# Side-chain replacements in a minibinder against a Streptomyces SH3 domain-containing protein

The target is an SH3 domain-containing protein from Streptomyces.

Target sequence: MVTFGIVSAMGAAATTAGAAAADRAGVWAVEGHSFTIRAAASTSSAKLTTIGDSRAKVACTHTPCVRNDNGGSYTCWHGGPSDNDWLKVVWGNRSGWVAAACVEGGRI

Starting binder sequence: DEEDDDDDAADAADVAAVKGLSKQAIINEAWKRYKAIVRSRGKYGVPSHREFRRFLRKFIKMLRAQ

The two are predicted to dock like this:
Amino acid sequence: MVTFGIVSAMGAAATTAGAAAADRAGVWAVEGHSFTIRAAASTSSAKLTTIGDSRAKVACTHTPCVRNDNGGSYTCWHGGPSDNDWLKVVWGNRSGWVAAACVEGGRI
Amino acid sequence: DEEDDDDDAADAADVAAVKGLSKQAIINEAWKRYKAIVRSRGKYGVPSHREFRRFLRKFIKMLRAQ
């Protein structure tokens, strides 16, 4: 019996799908907080989702991120900043908006 | 690192009591100044909240020194 199994796992997906090849702008949760992706640049618009895991990166639709500097006002959390600028992000097959002051961002 | 959220809020309240300003007004002014600095850097221009908390701490110290 000699099966030195070199089951070289052929992890095709390990191809690494474009591993960071592109400089892509994105956002993620501030540690200890969450952010909400909304249908429009306003806190009165529908929530699409809320993300609280800072490891979950959300790409902007463009690099640099498209901004709406005249969106609805928001306050991030108790003791956090208030502002009215929003960033356009990818959500599923569509786009959404996040309150710019309430996220971390950079190259993802 | 671990103490950032609550400490920043407490520091802002201390200064507000001295200056007669609201805690939120101090935080928002610091944010406005910090955001202007970040935007002048170009490229990815997205704020870091870790960096902002350090900026806020310095901003509060500056207000106390007045």

All structures and binding outcomes described here are computed, not measured.

## 1. Y44H and R53V

With Y44H and R53V in the binder, predicted binding is weakened relative to the starting design, which remains the template. Loop residue Y44 packs against target R107, whereas the smaller histidine hydrogen-bonds to it. V53, in helix 3, gives up a marginal contact with target H33. Binder H49 also loses its contacts with target W77, P81 and A101, which may explain the decline.

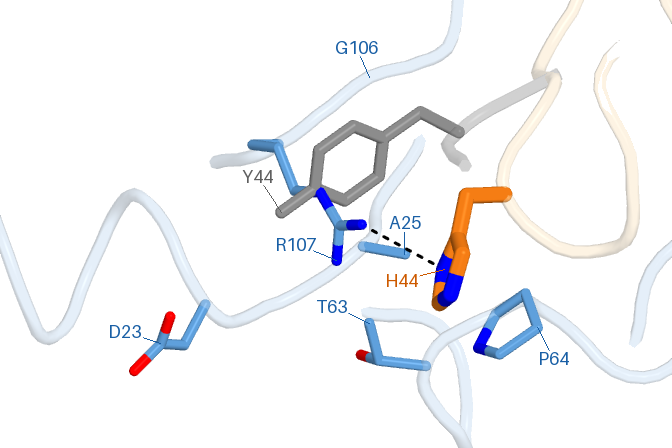
Y44H, with the old side chain in gray, the new one in orange and target residues, including D23, T63 and R107, in blue. Throughout, dashed lines are the polar contacts of just the one model drawn; the discussion ignores those that don't recur across predictions.

## 2. K23I and V46T

Computed binding by the K23I/V46T candidate surpasses that of the template. In helix 2, K23 only grazes target H78, and isoleucine finds no stable partner. In the loop, threonine packs against target G105 as the similarly shaped valine does. The contacts do not explain the gain. This candidate becomes the template.

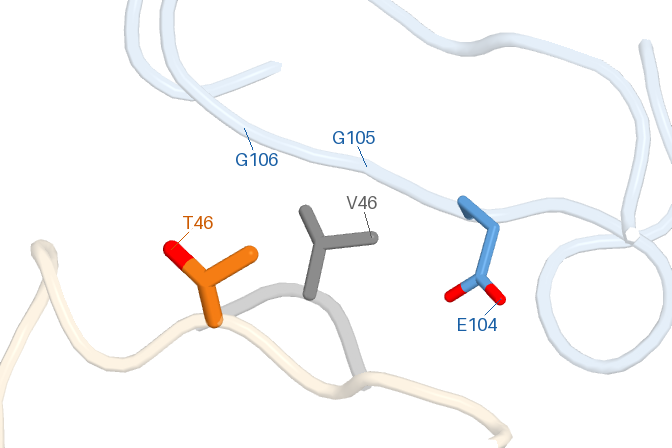
V46T with target E104, G105 and G106.

## 3. D5E and V18A

With D5E and V18A introduced, predicted affinity holds about steady. Both positions lie in helix 1 and make no lasting target contact before or after replacement, consistent with the neutral result. The template is retained.

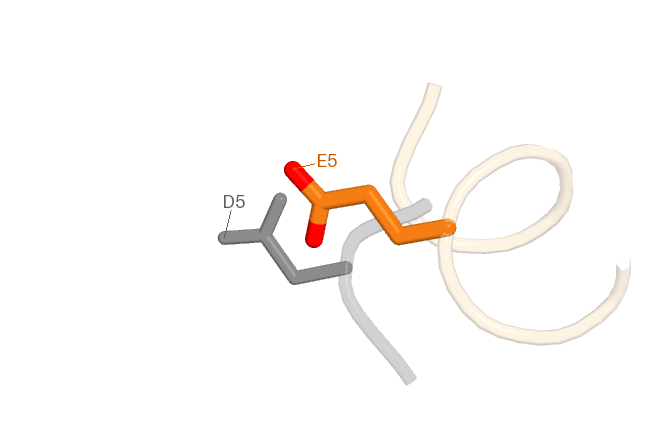
D5E, with no target residue near enough to be drawn.

## 4. I27M and W31F

When I27M and W31F are applied, binding is expected to weaken sharply, and neither is kept. In the template's helix 2, I27 rests on target G79, while W31 packs against target P81 and A101 and hydrogen-bonds to D83. Phenylalanine lacks the indole NH for that bond, and methionine is more flexible than isoleucine. The candidate cannot be placed reliably, so its contacts are unknown.

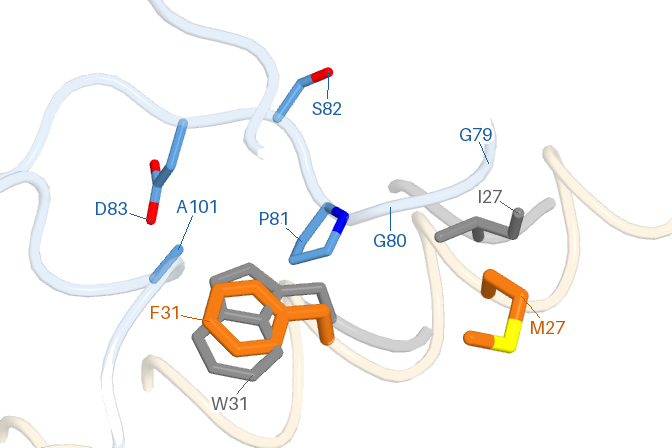
W31F and I27M with target G79, P81, D83 and A101.

## 5. W31S and P47H

For W31S with P47H, modelled binding is weaker than the template's. Serine barely reaches target P81, D83 and A101, all engaged by the tryptophan. In the loop, H47 replaces a glancing contact with packing on target A100 and A101 and a backbone hydrogen bond to G105. Binder K35 and R39, however, lose their salt bridges to target D85. The losses along helix 2 appear to outweigh the loop's gains, and the template stands.

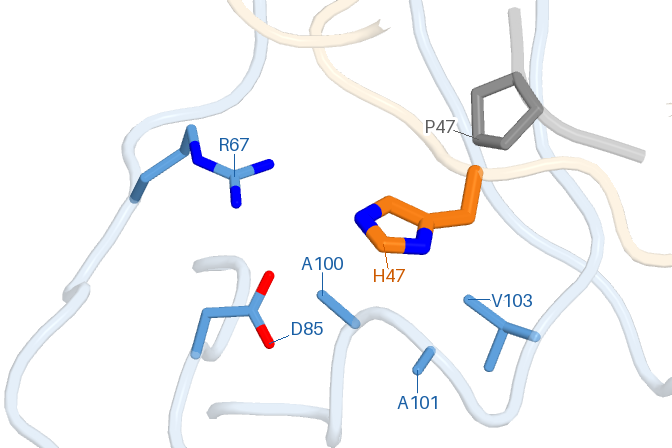
P47H with target A100, A101 and V103.

## 6. I27M and W31V

Predicted binding by the I27M/W31V candidate trails far behind that of the template, which is retained. No dependable pose emerges. Valine offers neither the broad ring that covers target P81 and A101 nor a donor for D83. Methionine again replaces the isoleucine on target G79, so the effect cannot be assigned to position 31 alone.

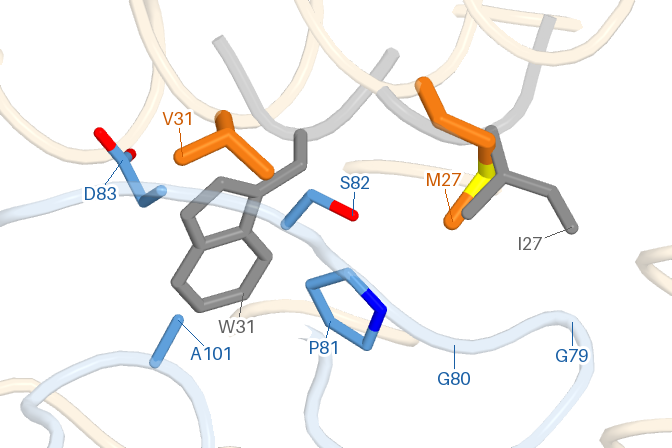
W31V and I27M with target G79, P81, D83 and A101.

## 7. K43R and P47S

With K43R and P47S introduced, computed affinity rises. R43 packs against target T63, where lysine has no steady partner. S47 hydrogen-bonds to the backbone of target G105, which the template's proline only brushes. Binder Y44 adds packing on target D23, R24 and T63. A better-seated loop plausibly offsets the loss of T46 packing and of the bridge from binder R39 to target D85. Both replacements enter the template.

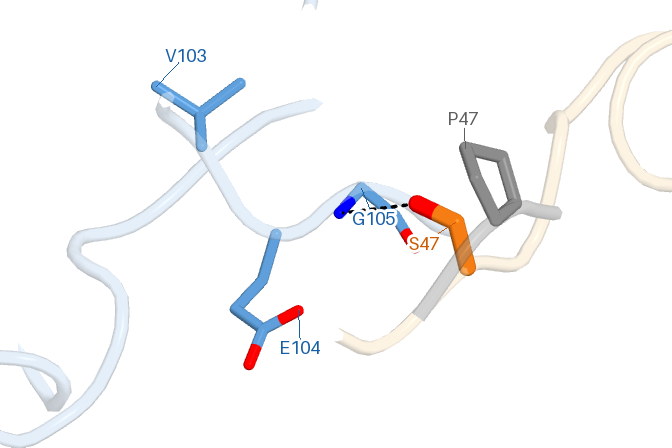
P47S with target V103, E104 and G105.

## 8. K35R and S40K

When K35R and S40K are applied to helix 2, binding is predicted to strengthen. K35 forms salt bridges with target D83 and D85; R35 keeps the first and packs against D85, which regains its bridge to binder R39. Binder I27 also reaches target P81, although H49 stops packing on target E104. Position 40 has no steady contact either way. Arginine's broad guanidinium may suit this acidic patch, but its effect is not isolated. Both replacements are carried forward.

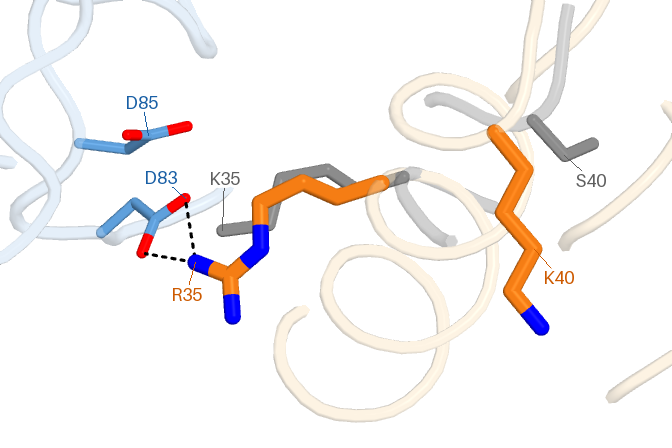
K35R and S40K with target D83 and D85.

## 9. Y44N and S48N

For Y44N with S48N, predicted binding is reduced relative to the template. Y44 lies across target D23, R24, A25, T63, G106 and R107. The smaller asparagine moves to target P64 and C65, hydrogen-bonding to the C65 backbone, and binder R43 leaves target T63. Position 48 only skims target E104 in both designs. The new polar contact probably cannot replace the ring's broad coverage, and the template is unchanged.

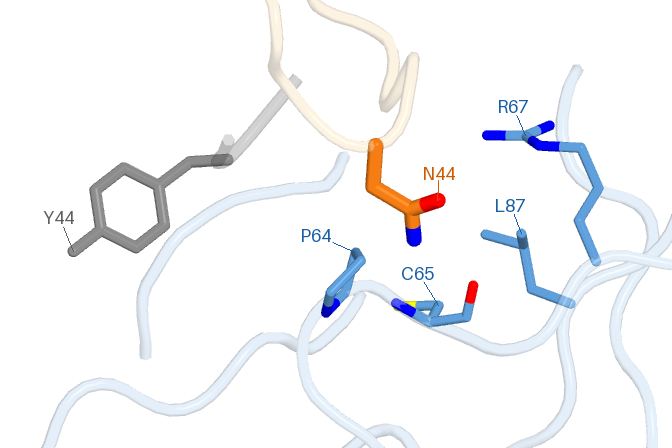
Y44N with target P64 and C65, the earlier binder overlaid on the new pose.

## 10. Q24L and R43Y

Modelled binding by the Q24L/R43Y candidate falls far short of the template's, and it is set aside. Q24, in helix 2, hydrogen-bonds to the backbone of target G80, which a leucine side chain cannot do. Tyrosine substitutes a rigid ring for the flexible arginine on target T63. Without a reliable pose, either could be responsible.

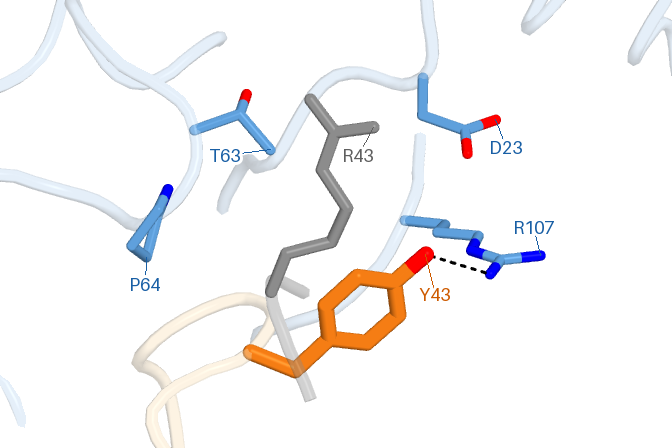
R43Y with target D23, T63, P64 and R107.

## 11. N28Q and G45K

With N28Q and G45K introduced, predicted affinity drops steeply. Q28, in helix 2, preserves the asparagine's packing and backbone hydrogen bond at target S82. K45 gains a backbone hydrogen bond to target R67, and binder R43 bridges to target D23. Packing is lost, however, between binder I27, W31 and R39 and target P81, D83 and R67, respectively. Removing the flexible glycine may reshape the loop and disturb helix 2. The template is kept.

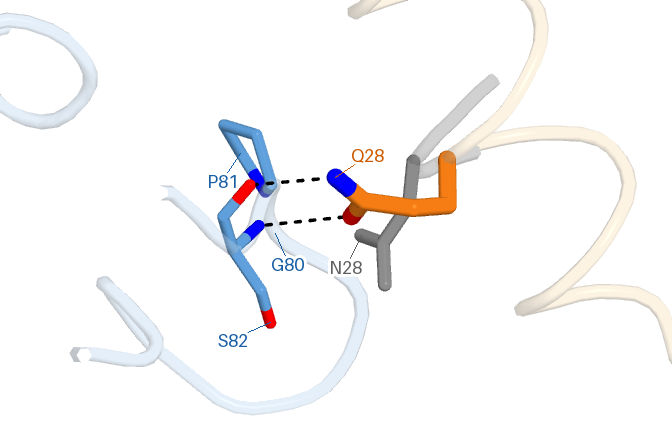
N28Q with target G80, P81 and S82.

## 12. R35H and S48D

When R35H and S48D are applied, binding is expected to weaken greatly. The shorter, mostly neutral histidine trades the salt bridge to target D83 for a hydrogen bond and packs on target A101 instead of D85. D48 makes only faint contact with target G105 and G106. The binder adopts a different pose, possibly because both replacements make it less positive near acidic target residues. Neither is adopted.

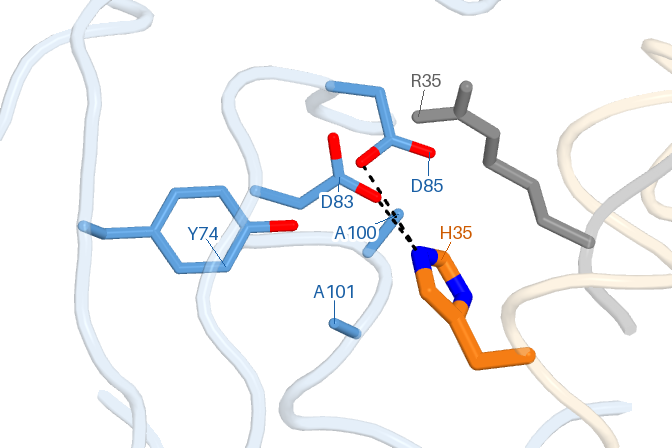
R35H with target D83, D85 and A101.

## 13. I27L and Y44R

For I27L with Y44R, computed binding is greatly weakened, and the template stands. No credible pose is obtained. Leucine alters the branching of the side chain that fits target G79 and P81. Arginine removes the aromatic ring at position 44 and could bring positive charge near target R24 and R107, though any repulsion is conjecture.

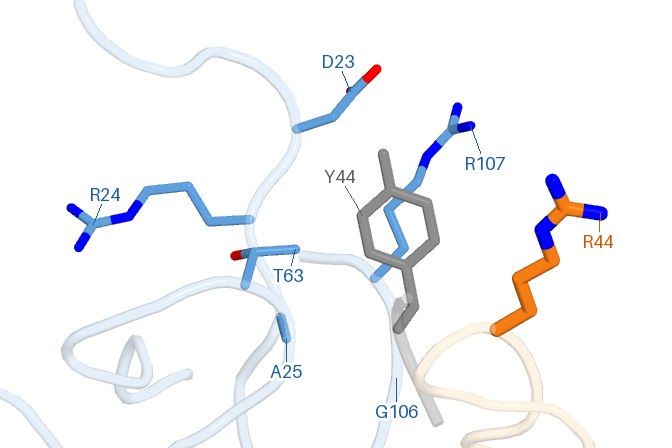
Y44R with target D23, R24, T63 and R107, the variant overlaid on the earlier design's pose.

## 14. R43K and T46I

Predicted binding by the R43K/T46I candidate resembles that of the template. Lysine retains the packing on target T63 and extends it to P64. Isoleucine packs on target G105, which threonine now touches only lightly. These loop positions seem to tolerate such replacements, but the added contacts bring no clear benefit, and neither is kept.

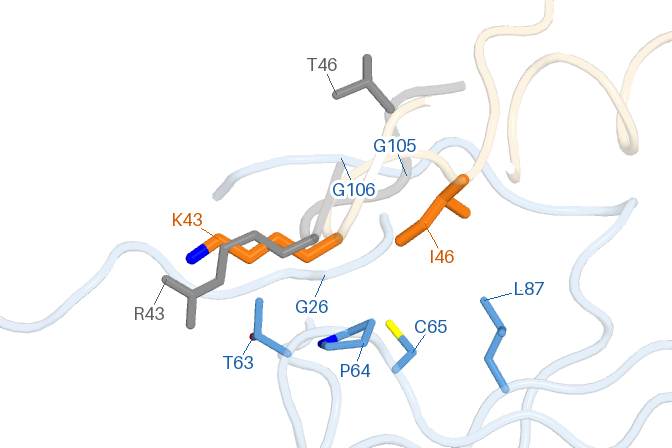
R43K and T46I with target T63, P64, G105 and G106.

## 15. W31F and T46S

With W31F and T46S introduced, modelled affinity falls substantially. Phenylalanine still packs on target P81 and A101 but loses both the packing and the hydrogen bond at D83. Serine, like threonine, only grazes target G105 to R107. The lost indole contacts are the likelier cause, consistent with the decline in every candidate lacking W31, although none changes it alone. The template is retained.

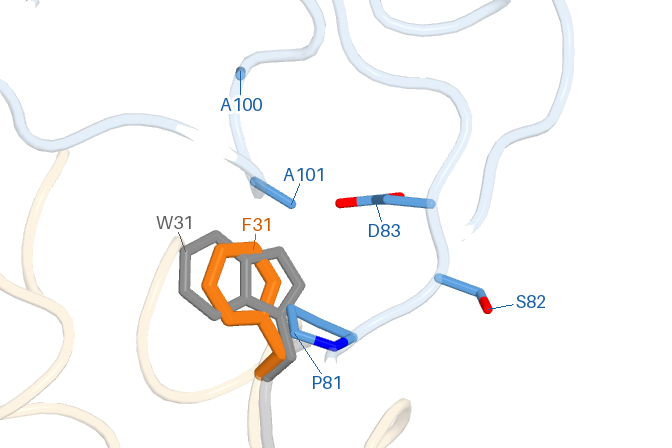
W31F with target P81, D83 and A101.

## 16. I27V and R39E

When I27V and R39E are applied, binding is predicted to weaken. The shorter valine scarcely reaches target G79 and P81. In helix 2, R39 bridges to target D69 and D85 despite lying near the positive R67. Glutamate reverses this arrangement, pairing with R67 but facing the like charge of D85. Binder R35 gains a bridge to D85, yet the exchange and the thinner packing appear unfavorable overall. The template stays.

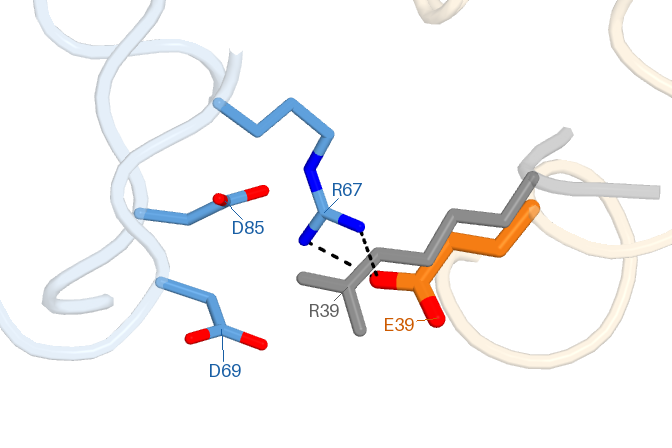
R39E with target R67, D69 and D85.

## 17. R43W and S47H

For R43W with S47H, predicted binding is far weaker than the template's. Tryptophan largely loses the packing on target T63. H47 keeps the backbone bond to target G105 and adds hydrogen bonds to the backbones of A100 and V103, while binder Y44 loses target D23 and G106. Two bulky rings may unseat the loop despite the added bonds. Neither is retained.

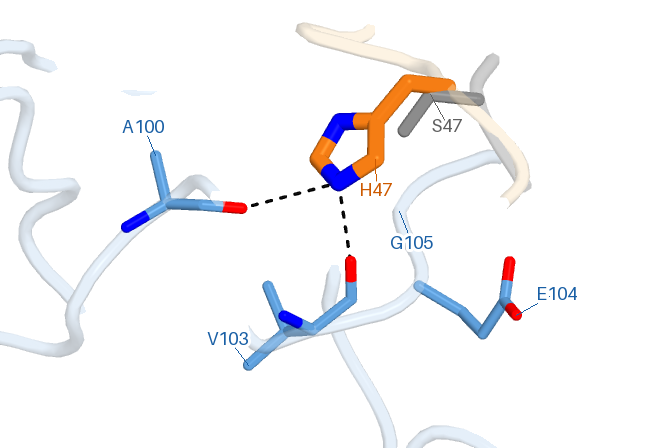
S47H with target A100, V103, E104 and G105.

## 18. D14E and S47P

Computed binding by the D14E/S47P candidate trails the template's by a wide margin, so the template is kept. Position 14, in helix 1, has no steady contact in either design. The restored proline preserves the backbone bond to target G105, and binder T46 gains hydrogen bonds to target G105 and G106, while I27 loses target P81. Proline may constrain the loop unfavorably, but the contacts do not account for so large a decline.

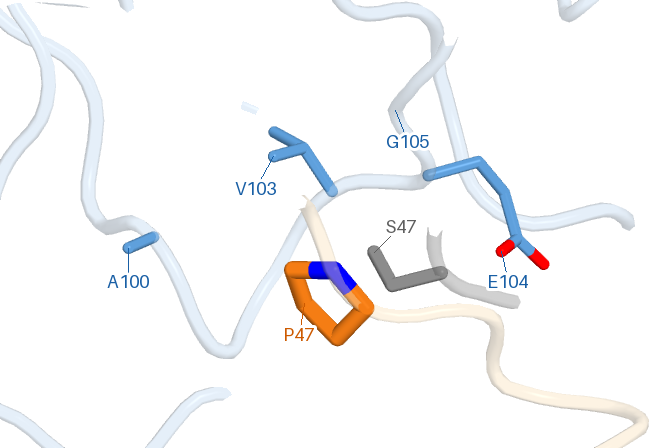
S47P with target V103, E104 and G105.

## 19. Q24K and H49P

With Q24K and H49P introduced, predicted affinity falls sharply, and no trustworthy pose is found. H49, in helix 3, packs against target V30, W77 and P81 and hydrogen-bonds to the A101 backbone, while its own backbone bonds to target E104. Proline lacks both the imidazole and a backbone NH. Lysine may also disturb the bond from position 24 to target G80. Neither replacement is adopted.

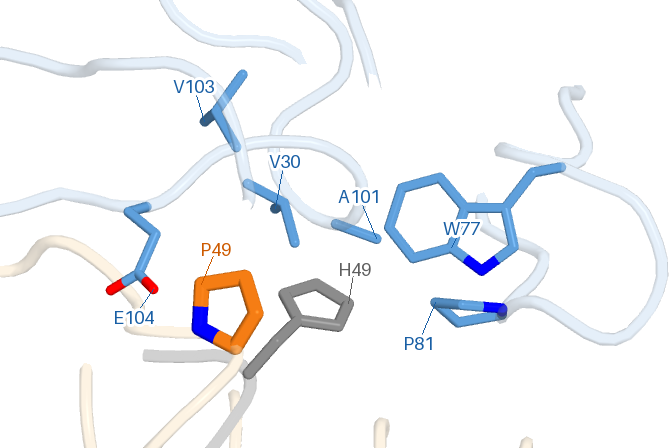
H49P with target V30, W77, P81, A101 and E104.

## Best design and target preferences

The best design is candidate 8, which carries K23I, K35R, S40K, K43R, V46T and P47S. It has a confidently modelled interface and is predicted to bind far better than the starting design.

Final binder sequence: DEEDDDDDAADAADVAAVKGLSIQAIINEAWKRYRAIVRKRGRYGTSSHREFRRFLRKFIKMLRAQ

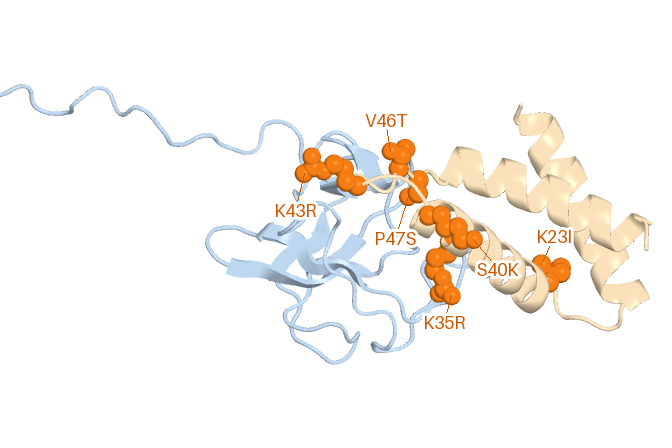
The final complex, with the target in pale blue, the binder in pale orange and side chains that differ from the start as orange spheres.

Because replacements come in pairs, single-position preferences are inferences. Along binder helix 2, the predictions favor tryptophan at 31, covering target P81 and A101 while donating a hydrogen bond to D83, and arginines at 35 and 39 facing target D83, D85 and D69. They also favor isoleucine at 27 against target G79 and P81, with amide side chains at 24 and 28 bonding to the backbones of target G80 and S82.

In the binder loop, the predictions favor arginine or lysine at 43 on target T63, a broad tyrosine at 44, glycine at 45 and a small serine at 47 beside target G105. Histidine at 49 ties helix 3 to target V30, W77, P81 and A101. Position 46 accepts threonine or isoleucine, and helix 1 appears to contribute little directly.

The predictions disfavor replacing W31 or Y44, removing positive charge at 35 or 39, placing aromatic rings at 43, and introducing proline at 47 or 49. Extra hydrogen bonds in the loop do not appear to compensate for disturbing the main packing contacts.